# Substitutions in a minibinder against a bacterial DUF86 domain-containing protein

Target sequence: MSRRDPLIRVHHMLGNAREAVNMVRGRSRNDLETDRMLNLALVRLMEVIGEAAARVPADFQAGYNQVPWRDIADLRNRLIHGYDAINFDILWTIIQDDLPPLIRHLEAIVSEKT

Starting binder sequence: GPEARELYPLGAHLLRLLMSIYLASDDPARNRELMREVEEYYQRLLEDYDSERSVRLLRRMYREFREAVRAAQ

Modelled complex:
């Protein structure tokens, strides 16, 4: 397996997580609930982050246990089933509190491998 | 590794998200599937996170969820 294949997935996770954090910059929790284009875009970014995580090989994941790979992969599965009934307080919390530490861990992986 | 496995905040937030989707849903077939998913994810988190603190938190979250389910019935 090429060393670059897992890094491609890591870069996809990183880019989409950064975009999600950037989209909420300057916005309020209420904006998330009331701006349908915003909340649909954020849900889609979370699904794409989860899809990329699910495709990272298990042996690569084992080397970086600071990243909650299985929980990230579940973003896709949980959001697909509950899209129309999403609790926006919890979605806001994930974006504000969980994505920035994830970004830092992913940045560390990229820095180590380059 | 041999490191203590603490529950990541993301895992707890996803479990709460799934629980909230169940409580908001009024479709009986969807509710049965959602309950299976809540229970499966809860059990997987218990398998993945083995610290006493994490297990205690997860059990409290599940207990509170079941209480909310009963109150909604």
């Amino acid at each position: 397996m090429s060393r670059r294949d897992p890094l491609i997935r890591v870069h996809h996770m990183l880019g989409n997580a950064r975009e999600a954090v950037n989209m909420v910059r300057g916005r309020s929790r209420n904006d998330l609930e009331t701006d349908r284009m915003l909340n649909l875009a954020l849900v889609r970014l979370m699904e794409v982050i989860g899809e990329a995580a699910a495709r990272v090989p298990a042996d690569f994941q084992a080397g970086y246990n600071q990243v909650p790979w299985r929980d990230i992969a579940d973003l896709r599965n949980r959001l697909i089933h509950g899209y129309d009934a999403i609790n926006f307080d919890i979605l806001w919390t994930i974006i504000q509190d969980d994505l920035p530490p994830l970004i830092r861990h992913l940045e560390a992986i990229v820095s180590e491998k380059t | 590794g041999p490191e203590a496995r603490e529950l990541y905040p993301l895992g707890a937030h996803l479990l709460r998200l799934l629980m909230s989707i169940y409580l908001a849903s009024d479709d009986p077939a969807r509710n049965r599937e959602l309950m299976r998913e809540v229970e499966e994810y809860y059990q997987r988190l218990l398998e993945d996170y083995d610290s006493e603190r994490s297990v205690r938190l997860l059990r409290r979250m599940y207990r509170e969820f079941r209480e909310a389910v009963r109150a909604a019935q």

The target is a bacterial DUF86 domain-containing protein, and the binder is a 73-residue minibinder. The site is largely helical and runs from target Asn65 to Asp98. It combines nonpolar residues (Ile72, Leu75, Ile90 and Ile94) with charged ones (Arg70, Asp71, Asp74, Arg78 and Asp98).

In the starting design, the binder's first helix lays Leu10, His13, Leu14, Leu17, Leu18 and Ile21 along this surface. Its second helix makes more polar contacts through Arg30, Glu37, Tyr41, Arg44 and Asp48. All structures and outcomes described here are computed predictions that have not been checked by measurement. Each candidate is made from the running best, initially the starting design, and compared with it.

## Leu10 to Ala

For Leu10 to Ala, the model expects binding to fall sharply. On the binder's first helix, Leu10 nestles among target Asp71, Ile72, Ile94 and Asp98. With alanine, no reliable bound arrangement emerges, probably because a methyl group cannot fill the space that leucine occupies. Leu10 is retained.

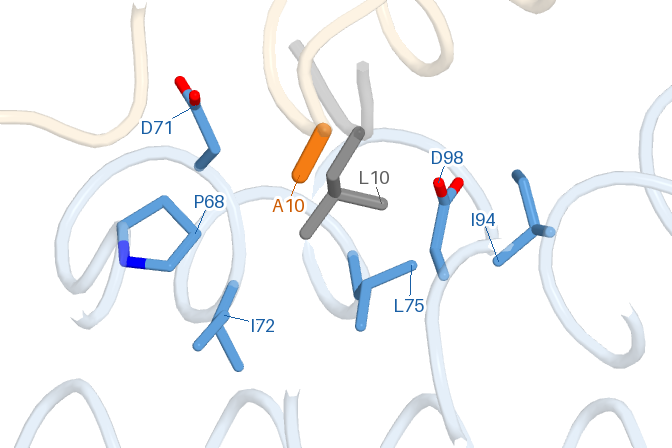
Leu10 to Ala, overlaid on the earlier pose, with the old side chain in gray, the new one in orange and target residues including Asp71, Ile72, Ile94 and Asp98 in blue. Only one of the repeated predictions is pictured each time, with dashes for its possible hydrogen bonds; the text goes by what most predictions agree on, which may be fewer bonds.

## Glu37 to Asp

Glu37 to Asp rates as a predicted gain for binding. The glutamate, on the binder's second helix, forms a salt bridge with target Arg78 and a hydrogen bond with target His81. The shorter aspartate keeps the salt bridge but gives up His81, and binder Leu14 loses contact with target Asp71. These losses do not explain the improvement. The candidate becomes the running best.

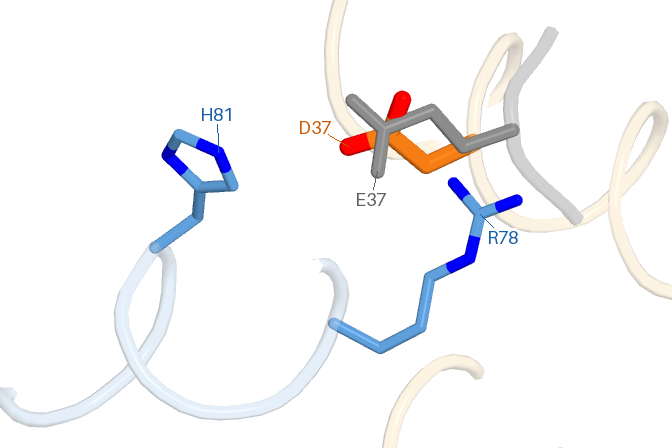
Glu37 to Asp, beside target Arg78 and His81.

## Tyr41 to Gln

Once Tyr41 is changed to Gln, the binder is expected to grip the target far more loosely than the running best does. This second-helix tyrosine hydrogen-bonds to target Asp71 and rests against Asp74 and Arg78. The glutamine candidate cannot be placed with confidence. Since glutamine can also form hydrogen bonds, the loss of nonpolar surface is the likelier cause. The substitution is dropped.

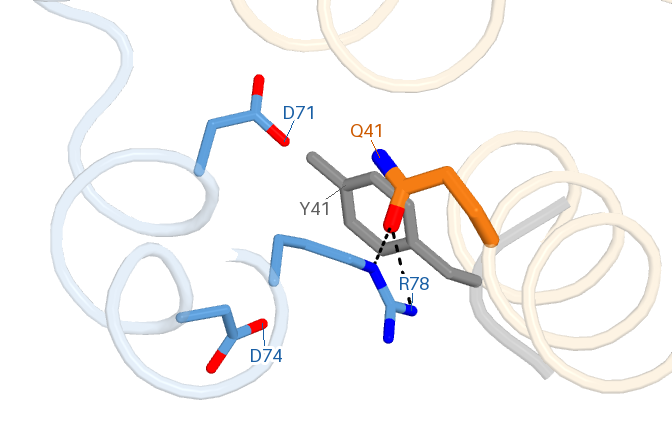
Tyr41 to Gln, with target Asp71, Asp74 and Arg78.

## Tyr8 to Arg

With Tyr8 to Arg, the modelled binder holds the target much less firmly. From a binder loop, Tyr8 hydrogen-bonds to the backbone of target Asn65 and leans on Pro68. Arginine leaves the complex poorly defined despite the acidic target Asp71 nearby, which suggests that a long, charged side chain fits badly here. The running best is unchanged.

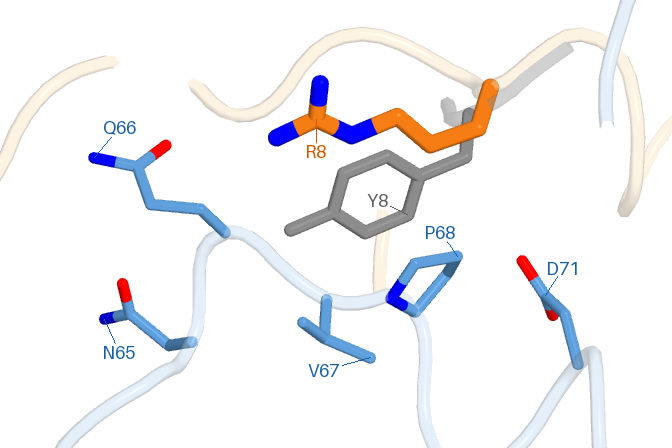
Tyr8 to Arg, near target Asn65, Pro68 and Asp71.

## Arg44 to Trp

The Arg44 to Trp substitution is predicted to hurt binding severely. Arg44, on the binder's second helix, forms a salt bridge with target Asp74 while lying close to the like charges of target Arg70 and Arg78. Tryptophan would remove that repulsion, yet it yields no dependable complex. Losing the salt bridge and adding a rigid ring probably outweigh any relief. Arg44 stays.

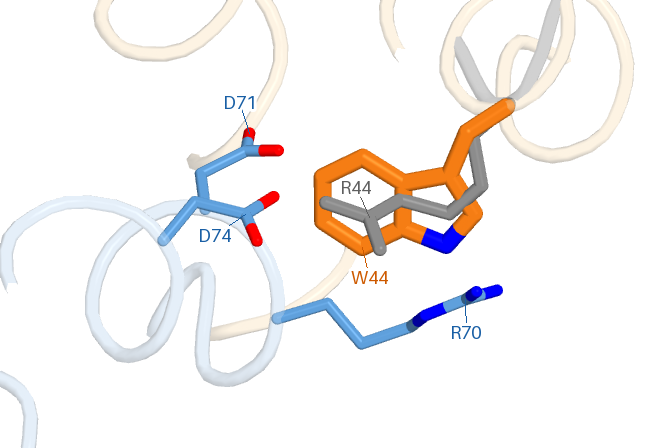
Arg44 to Trp, overlaid on the earlier pose, with target Arg70, Asp71 and Asp74.

## Arg44 to Tyr and Asp48 to Tyr

For Arg44 to Tyr together with Asp48 to Tyr, the model expects a steep fall in binding. These second-helix residues pair with opposite charges on the target, Arg44 with Asp74 and Asp48 with Arg70. Neutral tyrosines cannot form salt bridges, which may be why the binder finds no settled position. The cost of each substitution is not separable here, and neither is kept.

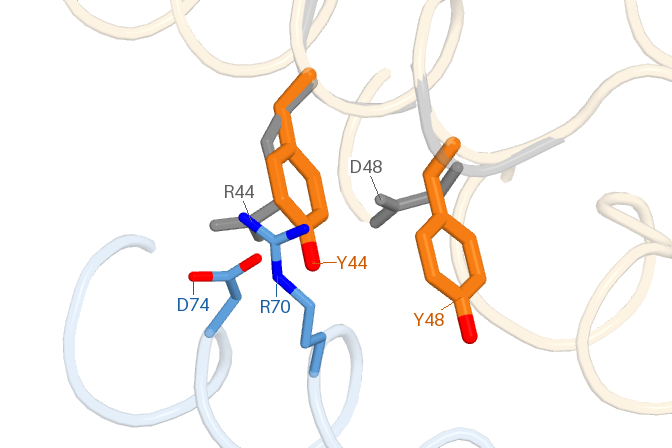
Arg44 to Tyr and Asp48 to Tyr, overlaid on the earlier pose, with target Arg70 and Asp74.

## Tyr49 to Ile

Tyr49 to Ile rates as a large predicted loss for binding. In the loop after the binder's second helix, Tyr49 lies against target Asp71 and hydrogen-bonds to it. Isoleucine has neither the hydroxyl nor the reach of tyrosine, a plausible reason why the binding mode becomes uncertain. Tyr49 is retained.

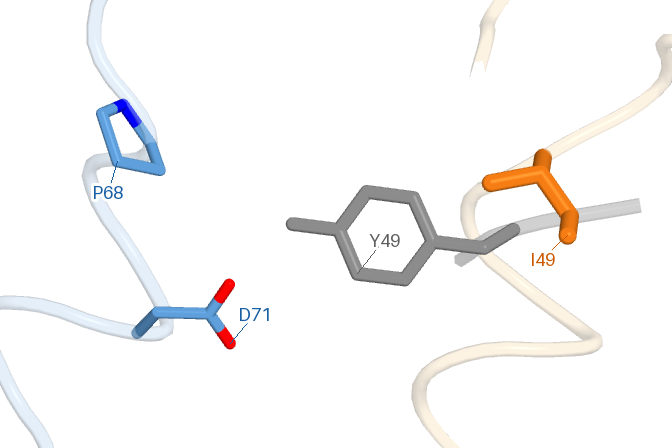
Tyr49 to Ile, near target Pro68 and Asp71.

## Leu18 to Trp

Once Leu18 is changed to Trp, the predicted grip on the target is far looser than that of the running best. Leu18, on the binder's first helix, sits against target Arg78, which also pairs with binder Asp37. No trustworthy placement is found with tryptophan, whose large ring may crowd this junction of the two binder helices. The candidate is set aside.

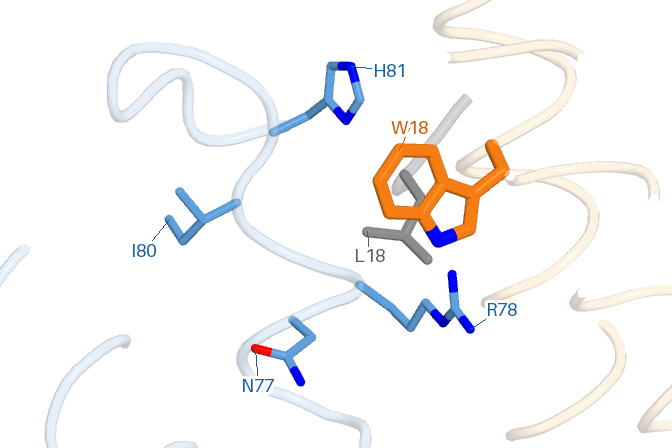
Leu18 to Trp, with target Asn77, Arg78, Ile80 and His81.

## Ser20 to Leu

With Ser20 to Leu, the binder is computed to hold the target much less firmly. The small first-helix serine meets Asn87 in a target loop. Leucine brings a larger, nonpolar group to this polar neighbour, and the model no longer settles on a complex. Either size or polarity could be responsible. Ser20 stays.

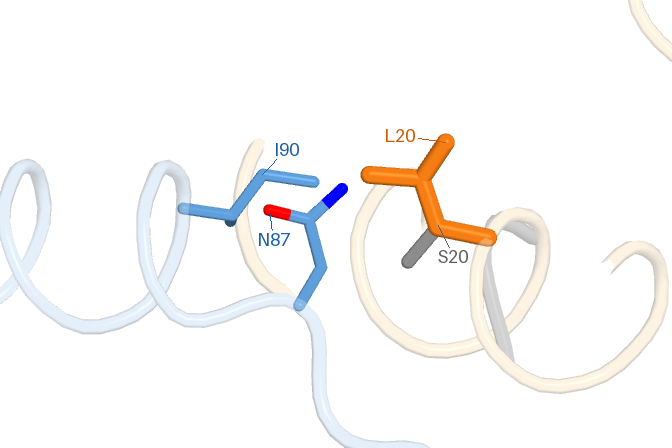
Ser20 to Leu, overlaid on the earlier pose, with target Asn87 and Ile90.

## Tyr8 to Ser

The Tyr8 to Ser substitution is predicted to help binding greatly. Serine preserves the binder loop's contact with target Pro68 and exchanges the hydrogen bond to the Asn65 backbone for one to target Asp71. A short hydroxyl side chain appears well placed to meet that carboxylate, whereas tyrosine and arginine may be too long. This candidate, carrying Ser8 and Asp37, becomes the running best.

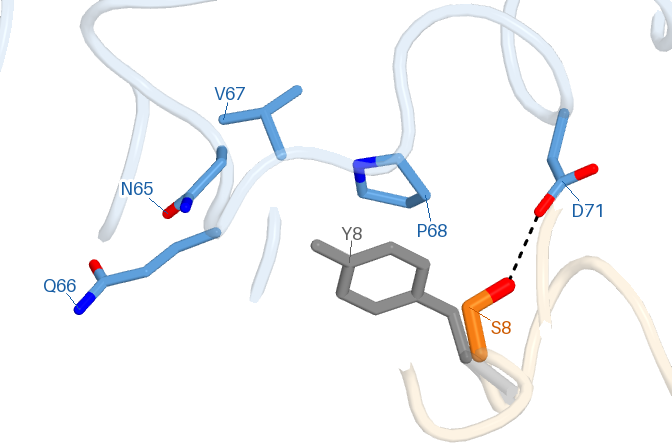
Tyr8 to Ser, near target Asn65, Pro68 and Asp71.

## Leu14 to Trp

For Leu14 to Trp, the model expects binding to drop steeply. Leu14 lies midway along the binder's first helix, against target Asp74 and Leu75. The tryptophan candidate has no well-defined bound position, suggesting that the helices meet too closely here to admit an indole ring. Leu14 is retained.

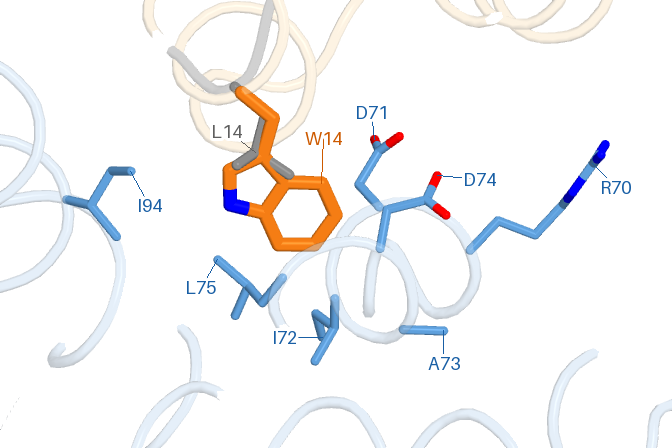
Leu14 to Trp, overlaid on the earlier pose, with target residues including Asp71, Asp74, Leu75 and Ile94.

## Ser20 to His and Ile21 to Arg

Ser20 to His combined with Ile21 to Arg rates as a large predicted loss. On the binder's first helix, His20 keeps serine's contact with target Asn87 and adds Ile90. Ile21 had covered target Gly82, Ala85 and Ile86, whereas Arg21 keeps only Gly82 of these and hydrogen-bonds to the target Arg78 backbone. Binder Leu14 also loses target Asp74.

The new contacts may not repay the lost nonpolar packing, although neither substitution can be blamed alone. Both are dropped.

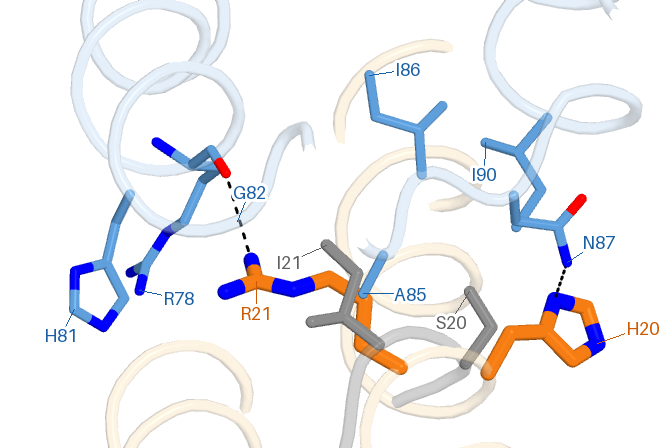
Ser20 to His and Ile21 to Arg, with target residues including Arg78, Gly82, Ala85, Ile86, Asn87 and Ile90.

## Arg16 to Met

Once Arg16 is changed to Met, the binder is expected to grip the target about as tightly as the running best does. Either side chain at this first-helix position only grazes target Ile90, so removing the charge seems to matter little to the interface. The running best keeps Arg16.

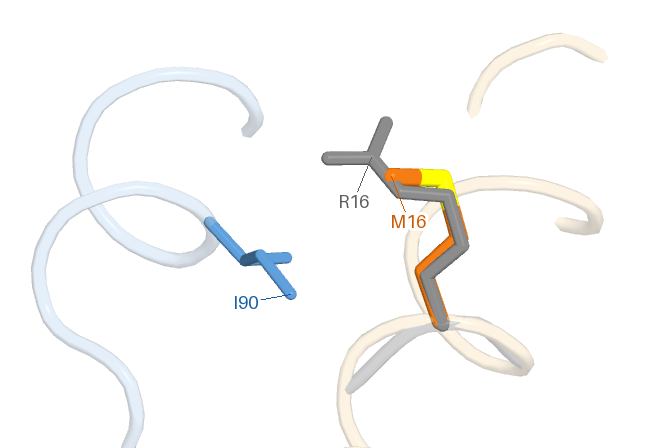
Arg16 to Met, beside target Ile90.

## Leu18 to Val and Tyr41 to Leu

With Leu18 to Val and Tyr41 to Leu, the modelled binder holds the target more firmly. Val18 maintains the contact with target Arg78. Leu41 lacks tyrosine's hydrogen bond to target Asp71 and only brushes Asp74 and Arg78. Elsewhere, binder Leu14 and Arg44 gain contact with target Asp71, and Arg44 adds a hydrogen bond to the target Arg70 backbone. Binder Asp48 is no longer near the like charge of target Asp71, while binder Leu14 and Leu17 lose target Asp74 and Asn87, respectively.

The smaller side chains may let the helices settle differently, though neither substitution can be credited alone. The tyrosine hydrogen bond is evidently dispensable in this setting, and the contrast with glutamine points to nonpolar character at position 41. Both substitutions are carried forward.

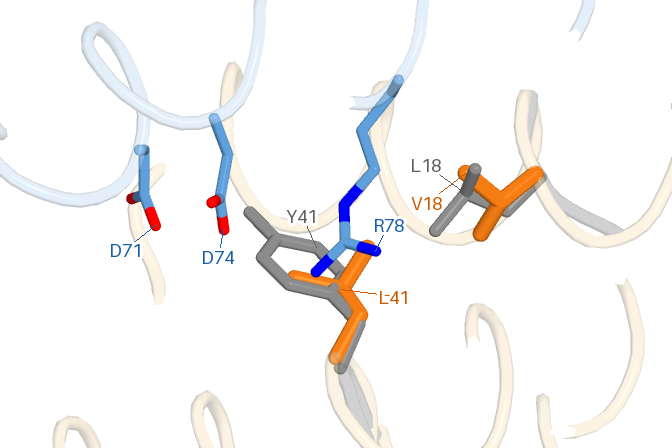
Leu18 to Val and Tyr41 to Leu, with target Asp71, Asp74 and Arg78.

## Arg16 to Glu and Leu41 to Phe

The pairing of Arg16 to Glu with Leu41 to Phe is predicted to hurt binding. Binder residue 16 remains at the fringe of target Ile90. Phe41 meets target Asp74 and Arg78 more fully than leucine does, but a backbone hydrogen bond between binder Asp37 and target Arg78 disappears. The ring may disturb the fit that leucine allows, or the charge reversal at position 16 may be unfavorable near an aspartate-rich site. Neither is kept.

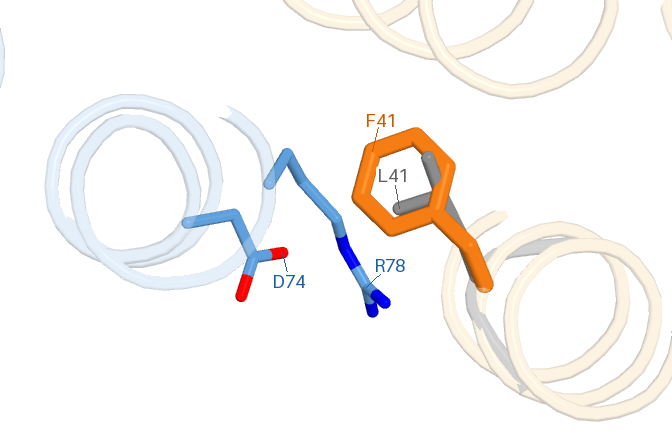
Leu41 to Phe, with target Asp74 and Arg78.

## Arg5 to Val

For Arg5 to Val, the model expects binding to hold about level. Arg5, in a loop near the binder's N terminus, makes only glancing contact with target Asn65, and valine has no lasting contact with the target. The position appears peripheral, and the running best keeps Arg5.

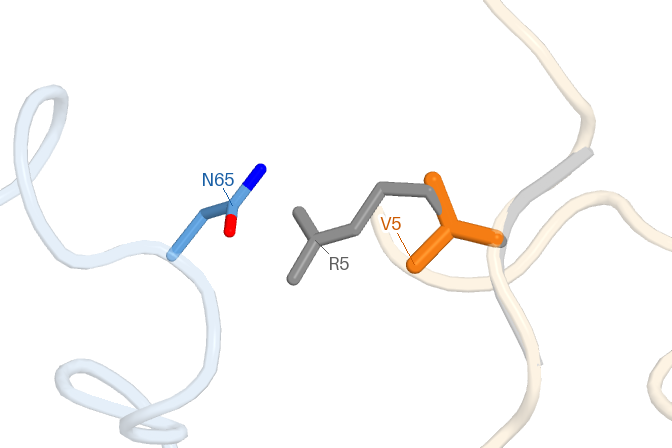
Arg5 to Val, with target Asn65.

## Pro9 to Asn and Gly11 to Asn

Pro9 to Asn together with Gly11 to Asn rates as a heavy predicted loss. At the start of the binder's first helix, Pro9 lightly touches target Asp98, and Gly11 just reaches target Asp71. Such faint contacts do not explain why the candidate lacks a reliable placement. Proline may help shape the start of the helix, or glycine may sit where a side chain has little room. Both original residues stay.

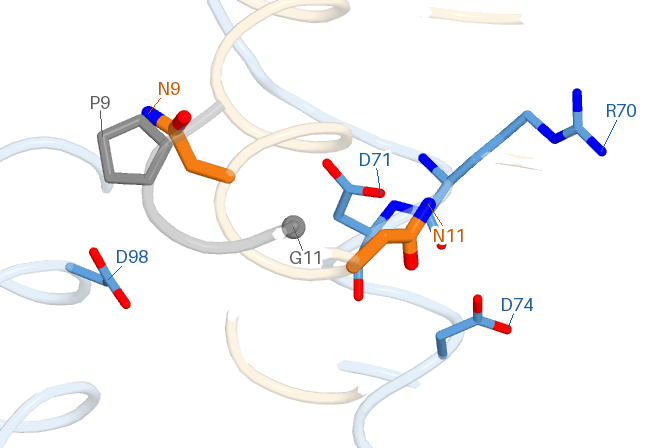
Pro9 to Asn and Gly11 to Asn, overlaid on the earlier pose, with target Arg70, Asp71, Asp74 and Asp98.

## Gly11 to Glu

Once Gly11 is changed to Glu, the binder is expected to grip far more loosely than the running best does. Glutamate adds bulk and negative charge next to target Asp71, and no convincing complex results. Repulsion may contribute, but crowding would also fit the earlier candidate with neutral asparagine here. Gly11 is retained.

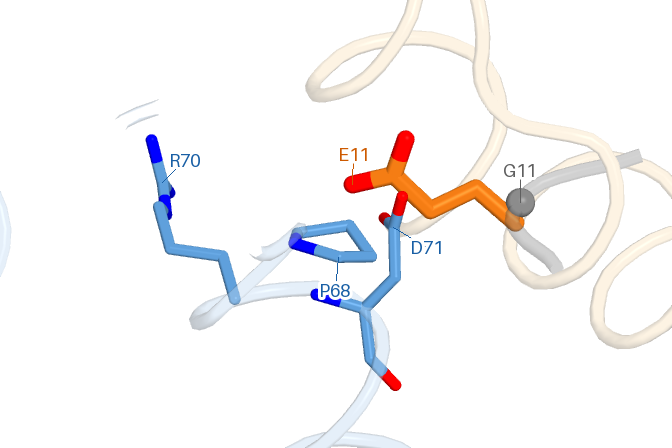
Gly11 to Glu, overlaid on the earlier pose, with target Pro68, Arg70 and Asp71.

## Leu10 to Gly and Arg30 to Tyr

With Leu10 to Gly and Arg30 to Tyr, the binder is predicted to hold the target much less firmly. Glycine removes the side chain seated among target Asp71, Ile72, Ile94 and Asp98, and tyrosine replaces a second-helix arginine that hydrogen-bonds to the target His81 backbone. The bound arrangement becomes uncertain. The earlier alanine result suggests that losing Leu10 could suffice, so the effect of Tyr30 is unknown. Neither is kept.

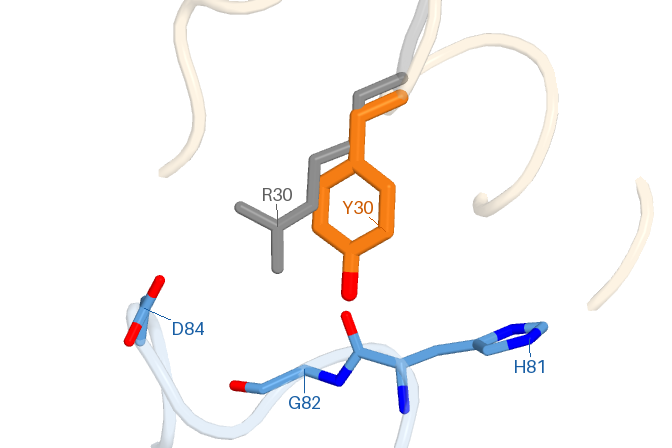
Arg30 to Tyr, overlaid on the earlier pose, with target His81, Gly82 and Asp84.

## The final design

The overall best design carries Tyr8 to Ser, Leu18 to Val, Glu37 to Asp and Tyr41 to Leu. It is predicted to bind far better than the starting design, and its interface is modelled with confidence.

Final binder sequence: GPEARELSPLGAHLLRLVMSIYLASDDPARNRELMRDVEELYQRLLEDYDSERSVRLLRRMYREFREAVRAAQ

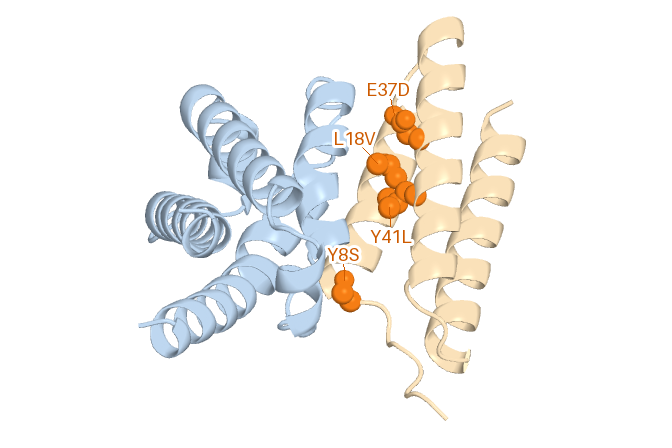
The whole final complex, with the target in pale blue, the binder in pale orange and the side chains that differ from the start as orange spheres.

## What this target wants from a binder

The predictions favor a first helix with a stripe of medium-sized aliphatic side chains. Binder Leu10 fills the space by target Ile72 and Ile94, while binder Leu14, Leu17, Val18 and Ile21 meet target Leu75, Ile90, Arg78 and Ala85, respectively. Binder His13 adds a hydrogen bond to target Asp98, although no candidate tests it. Small residues are favored at binder positions 11 and 20.

Beside this stripe, the predictions favor polar partners for the target's charges. Target Asp71 takes hydrogen bonds from binder Ser8 and Tyr49, binder Arg44 forms salt bridges with target Asp71 and Asp74, and binder Asp48 pairs with target Arg70. Near target Arg78, aspartate is preferred to glutamate at binder position 37, and leucine does well at 41 when accompanied by valine at 18. Binder positions 5 and 16 tolerate valine and methionine, respectively.

The predictions argue against shrinking binder Leu10, placing tryptophan at 14 or 18, enlarging 11 or 20, or introducing arginine at 8 or glutamine at 41. They also disfavor trading the salt bridges of Arg44 for an aromatic ring, or the hydroxyl-bearing ring of Tyr49 for isoleucine.